Scientist: A phenylalanine sits among the helices of this site on the serine-protein kinase RsbW from Saccharospirillaceae. The target sequence is: MNNGRVLMANHQGRYVIKLTGDVRMALCTTIDSCLNTMVHDNAFESVTVDLTEAEGIDSTSLGLLAKISRVATPKMGQIPLLISSHADITRIVESMGFRDRVYTMITQQDLTDASSLQEADLVPLDESTARARVLEAHKILMSLNENNRRAFKDLVECIENQIN

The starting minibinder, 92 residues long, is: MDIRFTLETLEEAFFGDREDSREFLRDVARSAQRIIRSNDPDALESMIEFLEDAIEYLENIDDDDKRYVRMAFHSLLELLLFILEEYKRRNR

Backbone model:
């Protein structure tokens, strides 16, 4: 229960979203709620995603990170920053095609103020929401490149058939 | 497609070429779909147990080309756990 956490900071429209621990599908509604807060803020200027304390990340969560960038990039005029310092996490994110297409990836936290981070209010996940978020996340990943499309197409077909 | 999902079959898929591991992921996903549509909680629990063991095994593999399989298994596992819990709630 306390392995995965979402923290957020907002400095006059400069957002930081930090994910800690084992980042899994159960957090997807909380992450989506943070994104919704951000997009409705008329002062929004930027978002930075901080993965420096993430210990694991699944493909549903990676799709949600891609959703953040999809929403933020038009508002910023450029792709946002992602901070990752653990080699395994960095390789996972790069393997999905994120570097320089979805995020500008850096390894140091010098650019964020950790003292203002506050844990986001958890948003419960139910089965129908879980199915929808898994489907959405993997479709976004598939849209990034052909390798991702081939990797996840059967999973997406499985989920879509359950809905009917 | 009566495929048995064990660590042995997982190892065979992962030590083959890239097509073998993608085919294995496809077989797991299709089997999960069948199990869910059949409303068979014993089969669902067996698939969950396999995914848990597979994820633990895959955590020790340093193969960039196949890391996405572990990630897909994690997402499938979380979905199946929610489905099993929903099934148990309905039959309480």
């Amino acid at each position: 229960m306390n392995n995965g956490r979402v923290l957020m900071a907002n400095h006059q429209g400069r957002y930081v979203i930090k994910l800690t621990g084992d980042v899994r599908m159960a957090l997807c509604t909380t992450i989506d709620s943070c994104l919704n807060t951000m997009v409705h803020d008329n002062a929004f200027e930027s978002v930075t995603v901080d993965l420096t304390e993430a210990e694991g990340i699944d493909s549903t969560s990676l799709g949600l990170l891609a959703k953040i960038s999809r929403v933020a990039t038009p508002k910023m005029g450029q792709i946002p920053l992602l901070i990752s310092s653990h080699a395994d996490i960095t390789r996972i994110v790069e393997s999905m095609g994120f570097r320089d297409r979805v995020y500008t990836m850096i390894t140091q936290q010098d650019l964020t103020d950790a003292s203002s981070l506050q844990e986001a209010d958890l948003v419960p996940l139910d089965e129908s929401t879980a199915r929808a978020r898994v489907l959405e996340a993997h479709k976004i990943l598939m849209s990034l490149n052909e390798n991702n499309r081939r990797a996840f197409k059967d999973l997406v077909e499985c989920i879509e058939n359950q809905i009917n | 497609m009566d495929i048995r999902f064990t660590l042995e079959t997982l190892e065979e898929a992962f030590f083959g070429d890239r097509e073998d591991s993608r085919e294995f992921l496809r077989d797991v996903a299709r089997s999960a779909q069948r199990i869910i549509r059949s409303n068979d909680p014993d089969a669902l629990e067996s698939m969950i147990e396999f995914l848990e063991d597979a994820i633990e095994y895959l955590e020790n593999i340093d193969d960039d080309d196949k890391r996405y399989v572990r990630m897909a298994f994690h997402s499938l596992l979380e979905l199946l756990l929610f489905i099993l819990e929903e099934y148990k709630r309905r039959n309480r």

Colleague: Every structure and binding outcome we discuss is computed, not measured. Changes are always in the binder, and the partners they touch are the target's.

Scientist: In binder helix 4, Glu78 touches Met25 and salt-bridges Arg24, while Glu86 lies against Glu127. Should I expect Glu78Ala with Glu86Arg to leave binding intact, or alter it?

Colleague: Alter it for the better, by prediction, making this mutant the incumbent, our best so far. Ala78 keeps only Met25, but Arg86 salt-bridges Glu127. Turning repulsion into attraction probably helps, though neither change is isolated.

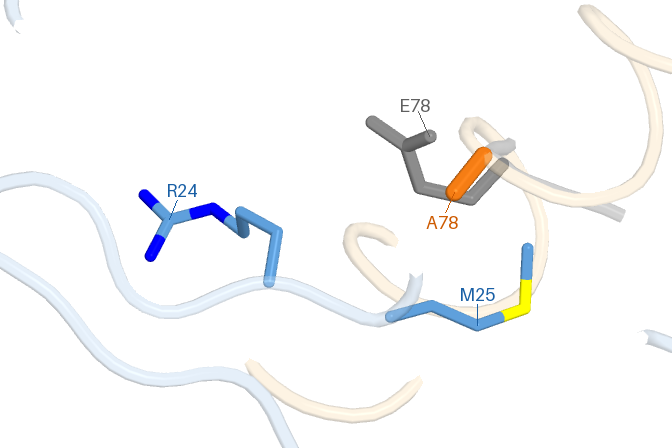
Glu78Ala beside target Arg24 and Met25, with the old side chain gray, the new orange and target residues blue. Throughout, dashed lines are the polar contacts of just the one model drawn; the description keeps to bonds found in a majority of the models.

Scientist: Arg26, in helix 2, rests on Asp154, and Arg86 pairs with Glu127. Would Arg26Asn with Arg86Glu be worth keeping?

Colleague: No, predicted binding declines. No reliable pose emerges, but removing two positive charges facing acidic residues is a plausible cause.

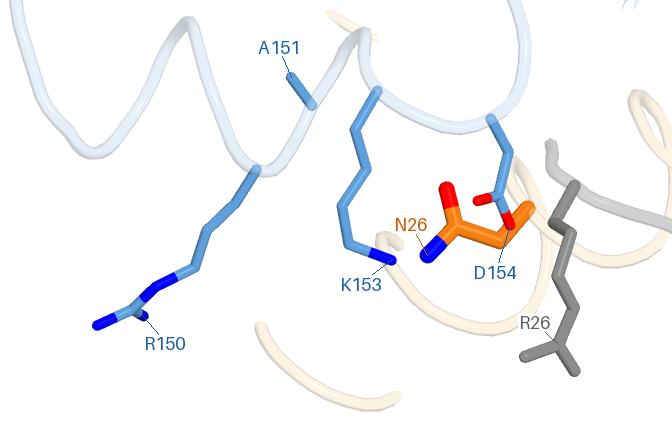
Arg26Asn near target Arg150 and Asp154.

Scientist: Loop residue Asp62 salt-bridges Arg91, and Ser75 in helix 4 hydrogen-bonds to Asp58, Ser59 and Thr60. Would Asp62Ser with Ser75Ala outcompete the incumbent?

Colleague: No, it is expected to lose. Ser62 has no lasting partner and Ala75 only grazes the target, so either lost polar attachment could be responsible.

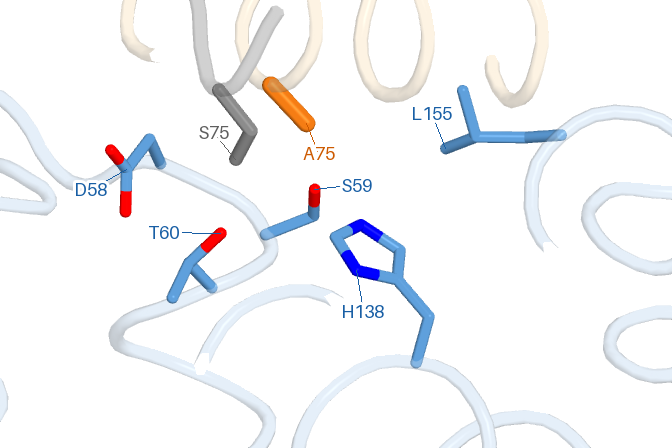
Ser75Ala among target Asp58, Ser59, Thr60 and His138.

Scientist: Asp62 pairs with Arg91, and Ala72 in helix 4 touches Phe152. Is Asp62Gln with Ala72Gln worse than the incumbent?

Colleague: Yes, far worse in the predictions. Without a dependable pose, I can only infer that glutamine may crowd Phe152 where alanine fits.

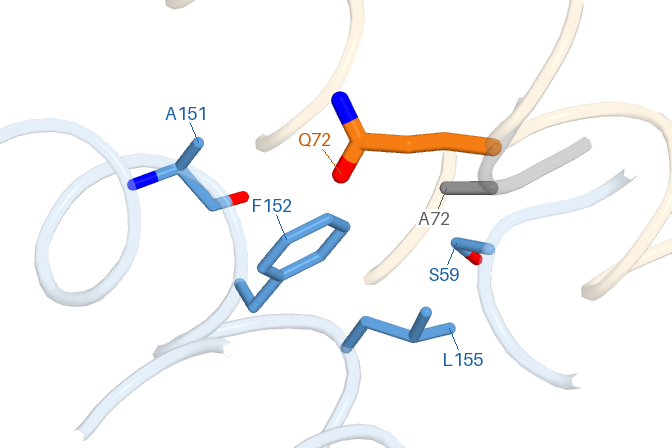
Ala72Gln near target Phe152 and Leu155.

Scientist: Arg18 in helix 2 grazes Asn147, while Arg67 in helix 4 meets Arg91 and Ile92. I'm curious whether Arg18Lys with Arg67Ile holds the target more firmly.

Colleague: Yes, more firmly as modelled, and both carry forward. Lys18 makes no stable contact, while Ile67 sits against Arg91, Ile92 and Ser95. It probably preserves packing while removing repulsion between arginines.

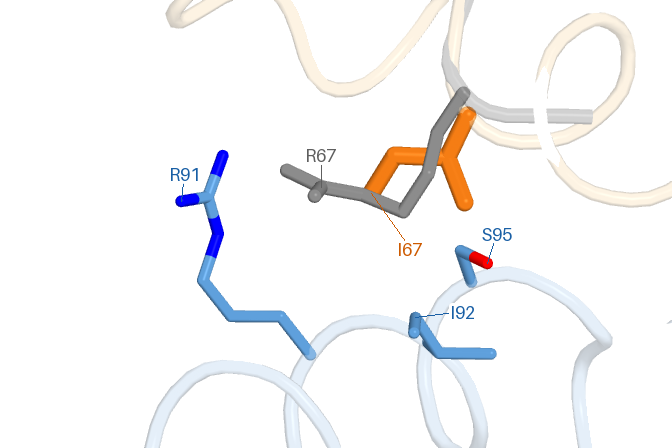
Arg67Ile beside target Arg91, Ile92 and Ser95.

Scientist: Phe82 in helix 4 lies across Leu125, Asp126 and Glu127, and Asp62 bridges to Arg91. Could Asp62Gln with Phe82Lys weaken the interaction?

Colleague: Unlikely; predicted binding stays similar, and the incumbent stands. Gln62 only brushes Arg91, while Lys82 hydrogen-bonds to Leu125's backbone, perhaps compensating. This points toward Ala72Gln as the earlier problem.

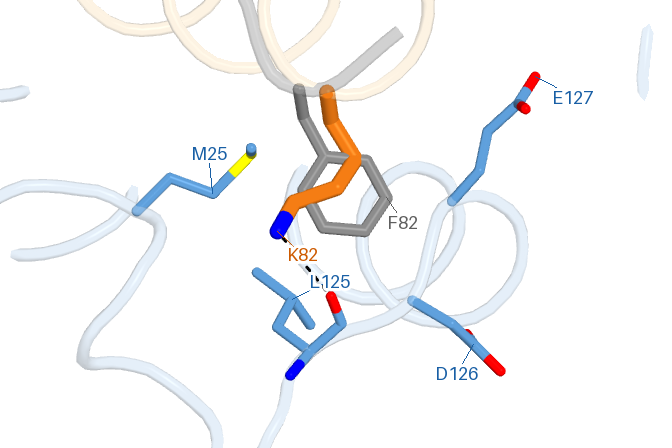
Phe82Lys near target Leu125, Asp126 and Glu127.

Scientist: Phe82 covers that same stretch, and Arg86 pairs with Glu127. Should I expect Phe82Trp with Arg86Phe to shift binding?

Colleague: Yes, for the worse, the predictions say. Trp82 meets Met25 and Leu125, and Phe86 touches Glu127 without a salt bridge. Aromatic bulk seems a poor substitute for charge pairing here.

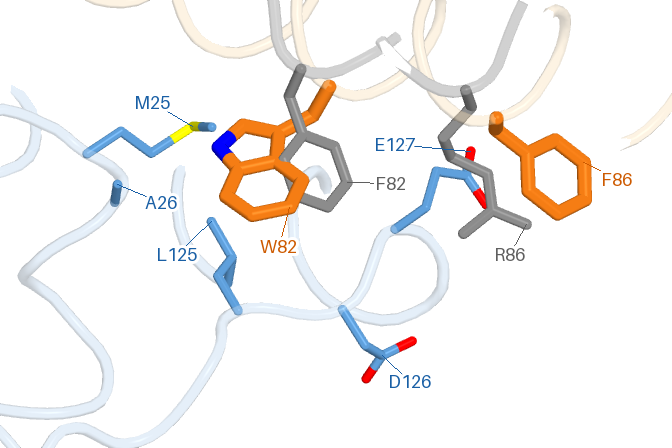
Phe82Trp and Arg86Phe near target Met25, Leu125 and Glu127.

Scientist: Arg37 in helix 2 touches Gln162, and loop residue Asp64 salt-bridges Arg91. Would Arg37Gln with Asp64Glu be worth adopting?

Colleague: No, computed binding declines. Gln37 hydrogen-bonds to Gln162's backbone, but Glu64 touches Arg91 without bridging it. The longer side chain may misplace the charge.

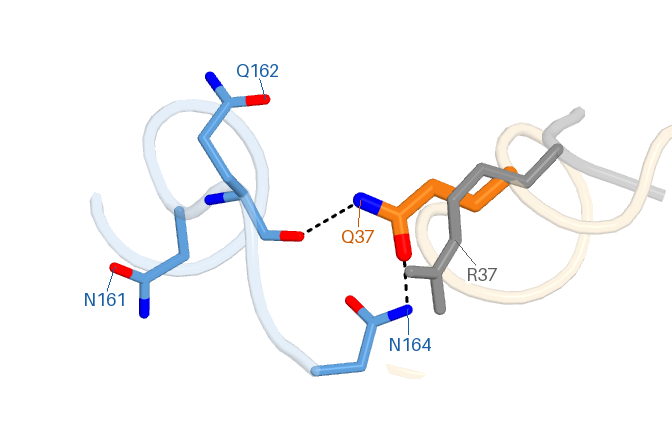
Arg37Gln beside target Asn161 and Gln162.

Scientist: Lys18 and Ala32, both in helix 2, lack steady partners. Would Lys18Gln with Ala32Tyr outcompete the incumbent?

Colleague: Yes, it is predicted to, and it takes over. Gln18 remains unengaged, and Tyr32 only skims Arg131, Ile159 and Gln162, which explains little. Binder Arg26 gains a salt bridge to Asp154, so the benefit may be indirect.

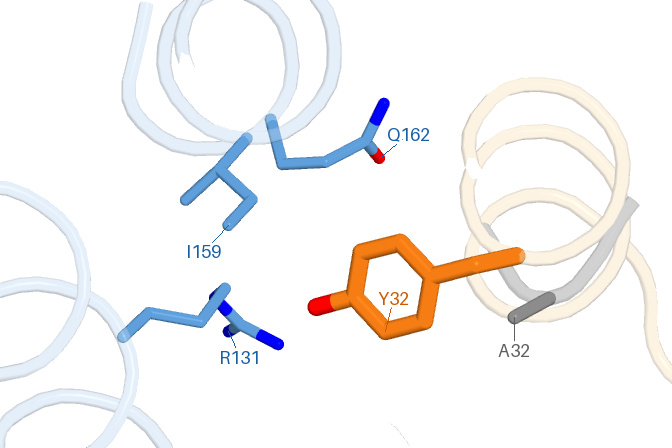
Ala32Tyr near target Arg131, Ile159 and Gln162.

Scientist: In helix 4, Met71 touches Asp58, Ser59 and Ile92, while His74 touches Asp58 and hydrogen-bonds to Arg24. Is Met71Leu with His74Glu worse at binding?

Colleague: No, it is modelled as better, and both are kept. Leu71 adds Met96 to those packing partners, and Glu74 salt-bridges Arg24. Better hydrophobic fit, charge pairing or both could contribute.

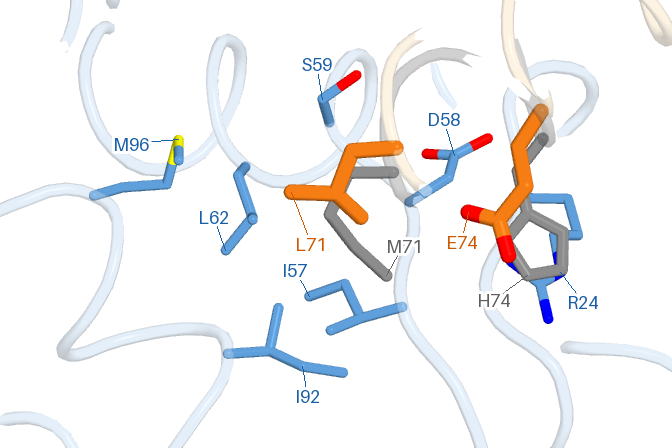
Met71Leu and His74Glu among target Arg24, Asp58, Ile92 and Met96.

Scientist: Asp27 in helix 2 has no regular partner, and Tyr68 in helix 4 rests on Ala151 and Phe152. Does Asp27Ala with Tyr68Leu hold the target more firmly?

Colleague: No, far less firmly, by prediction. Ala27 stays unengaged. Leu68 keeps both partners and adds Met96 and Asn147, but binder Leu71 loses Ile92 and Met96, suggesting disturbed packing nearby.

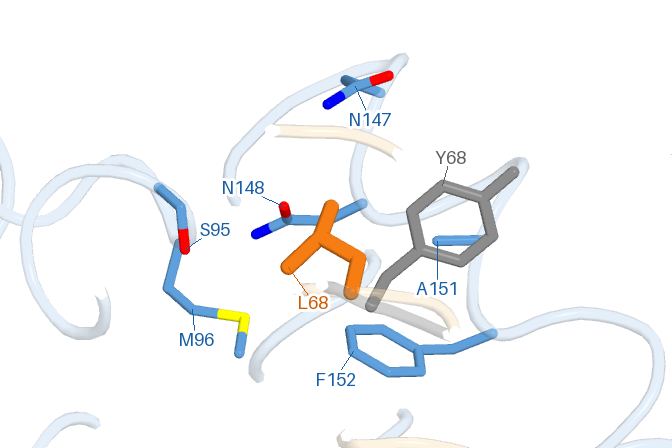
Tyr68Leu near target Met96, Ala151 and Phe152.

Scientist: In helix 2, Arg22 leans on Arg150 and Arg26 bridges to Asp154. Could Arg22Lys with Arg26Gln weaken the interaction?

Colleague: Yes, the expected weakening is large. Lys22 loses steady contact, and Gln26 offers Asp154 a hydrogen bond without a complementary charge. Binder Ile67 and Leu71 also leave Ile92, so these arginines may help seat the wider interface.

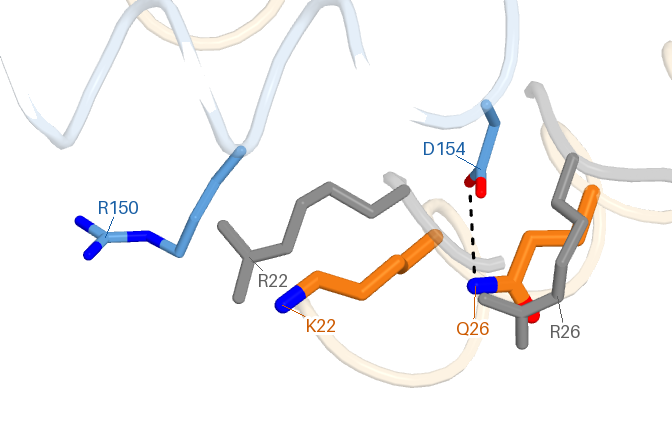
Arg22Lys and Arg26Gln beside target Arg150 and Asp154.

Scientist: With Arg22 on Arg150, and Tyr68 on Ala151 and Phe152, should Arg22Lys with Tyr68Leu leave binding intact?

Colleague: No, predicted binding becomes much worse. Lys22 moves to Ala151 and Leu68 touches more residues, while binder Leu71 loses Met96. More neighbors apparently need not mean a better fit.

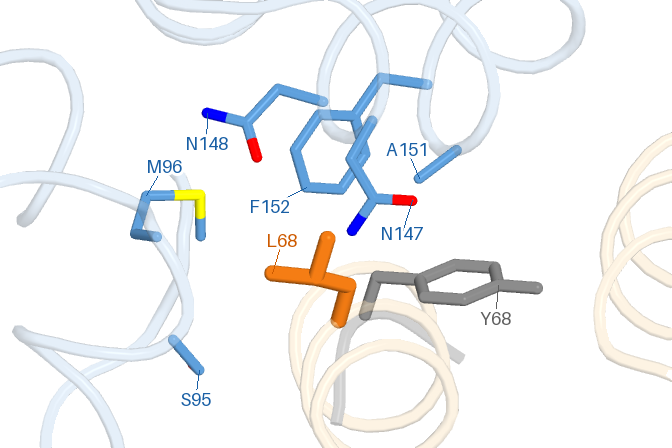
Tyr68Leu among target Ser95, Asn148, Ala151 and Phe152.

Scientist: Arg26Leu with Tyr68Pro replaces the partner of Asp154 and the ring on Ala151 and Phe152. Would that mutant be worth keeping?

Colleague: No, modelled binding falls sharply. Leu26 touches Asp154 but cannot bridge it, and Pro68 meets only Met96. Proline may also distort the helix.

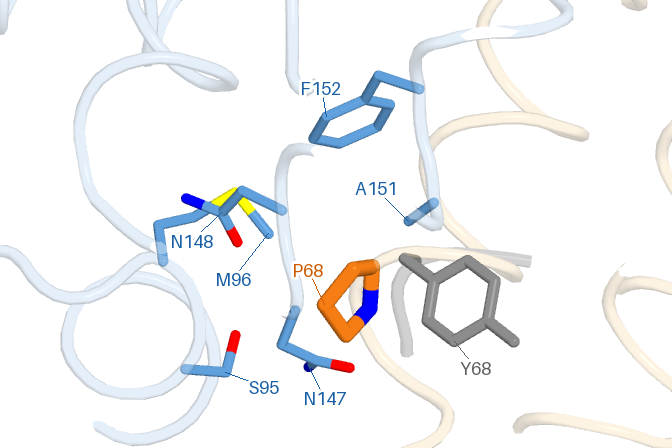
Tyr68Pro near target Met96, Ala151 and Phe152.

Scientist: Ile83 in helix 4 just brushes Glu127, and Tyr68 still meets Ala151 and Phe152. Would Tyr68Leu with Ile83Phe outcompete the incumbent?

Colleague: No, it is predicted to lose heavily. Phe83 finds no steady partner, and Leu68 gains Met96 as binder Leu71 loses it. Tyr68 is never replaced alone, but these repeated losses suggest its ring matters.

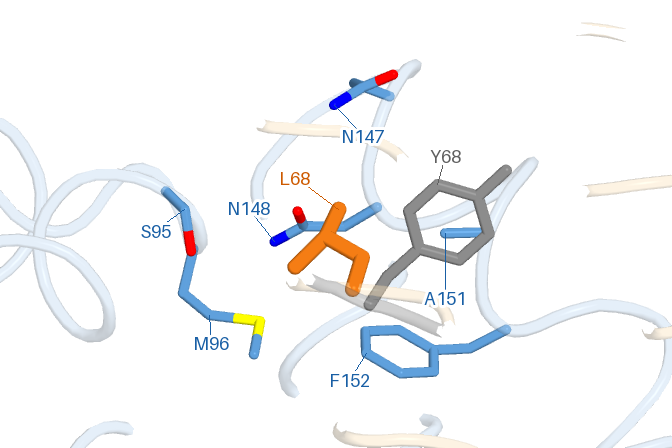
Tyr68Leu beside target Met96, Asn147 and Phe152.

Scientist: Asp64 bridges to Arg91, and Ile67 touches Arg91, Ile92 and Ser95. Is Asp64Asn with Ile67Val worse than the incumbent?

Colleague: No, it is computed to be about equivalent, so the incumbent stays. Asn64 still touches Arg91, and Val67 only skims Ile92 and Ser95. Binder Asp62 may satisfy Arg91's charge, which also suggests that the lost bridge alone doesn't explain the Asp64Glu mutant.

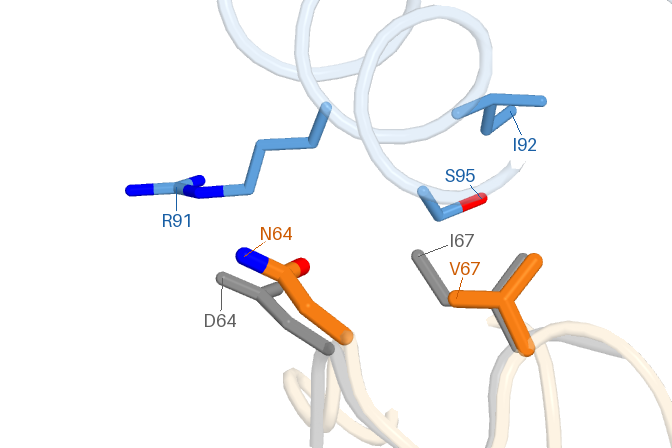
Asp64Asn and Ile67Val near target Arg91, Ile92 and Ser95.

Scientist: Which design is best overall?

Colleague: The one carrying Arg18Gln, Ala32Tyr, Arg67Ile, Met71Leu, His74Glu, Glu78Ala and Glu86Arg. It has a confidently modelled interface and far better predicted binding than the start: MDIRFTLETLEEAFFGDQEDSREFLRDVARSYQRIIRSNDPDALESMIEFLEDAIEYLENIDDDDKIYVRLAFESLLALLLFILERYKRRNR

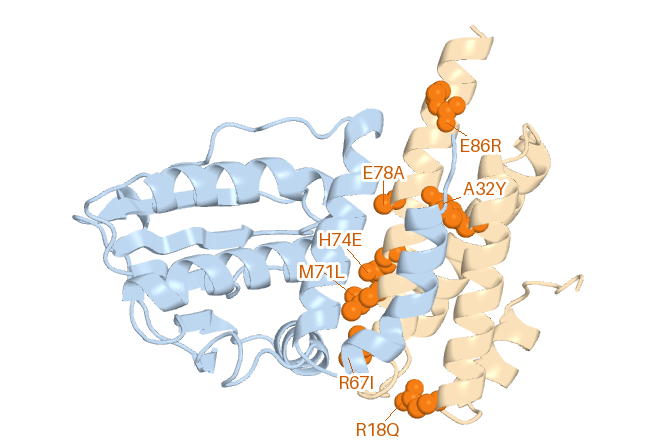
The final complex, with the target pale blue, the binder pale orange and side chains that differ from the start as orange spheres.

Scientist: So what does this target want from a binder?

Colleague: The predictions favor a largely hydrophobic helix 4 flanked by complementary charges. Binder Ile67 and Leu71 cover target Ile92, aromatic Tyr68 meets Ala151 and Phe152, and Leu76 and Leu79 rest on Ile159. Binder Ala78 and Phe82 meet Met25, although lysine appears tolerable at 82. Among them, the small polar Ser75 hydrogen-bonds to target Ser59 and His138.

Around that core, they favor binder arginines at 26 and 86 for Asp154 and Glu127, glutamate at 74 for Arg24, and a loop aspartate near Arg91. Helix 2 adds packing against target Arg150 and Cys158.

They argue against replacing binder Tyr68, neutralizing Arg26, putting glutamine at 72, or facing target Arg91 and Glu127 with like charges. Because the changes come in pairs, each single-position preference remains an inference.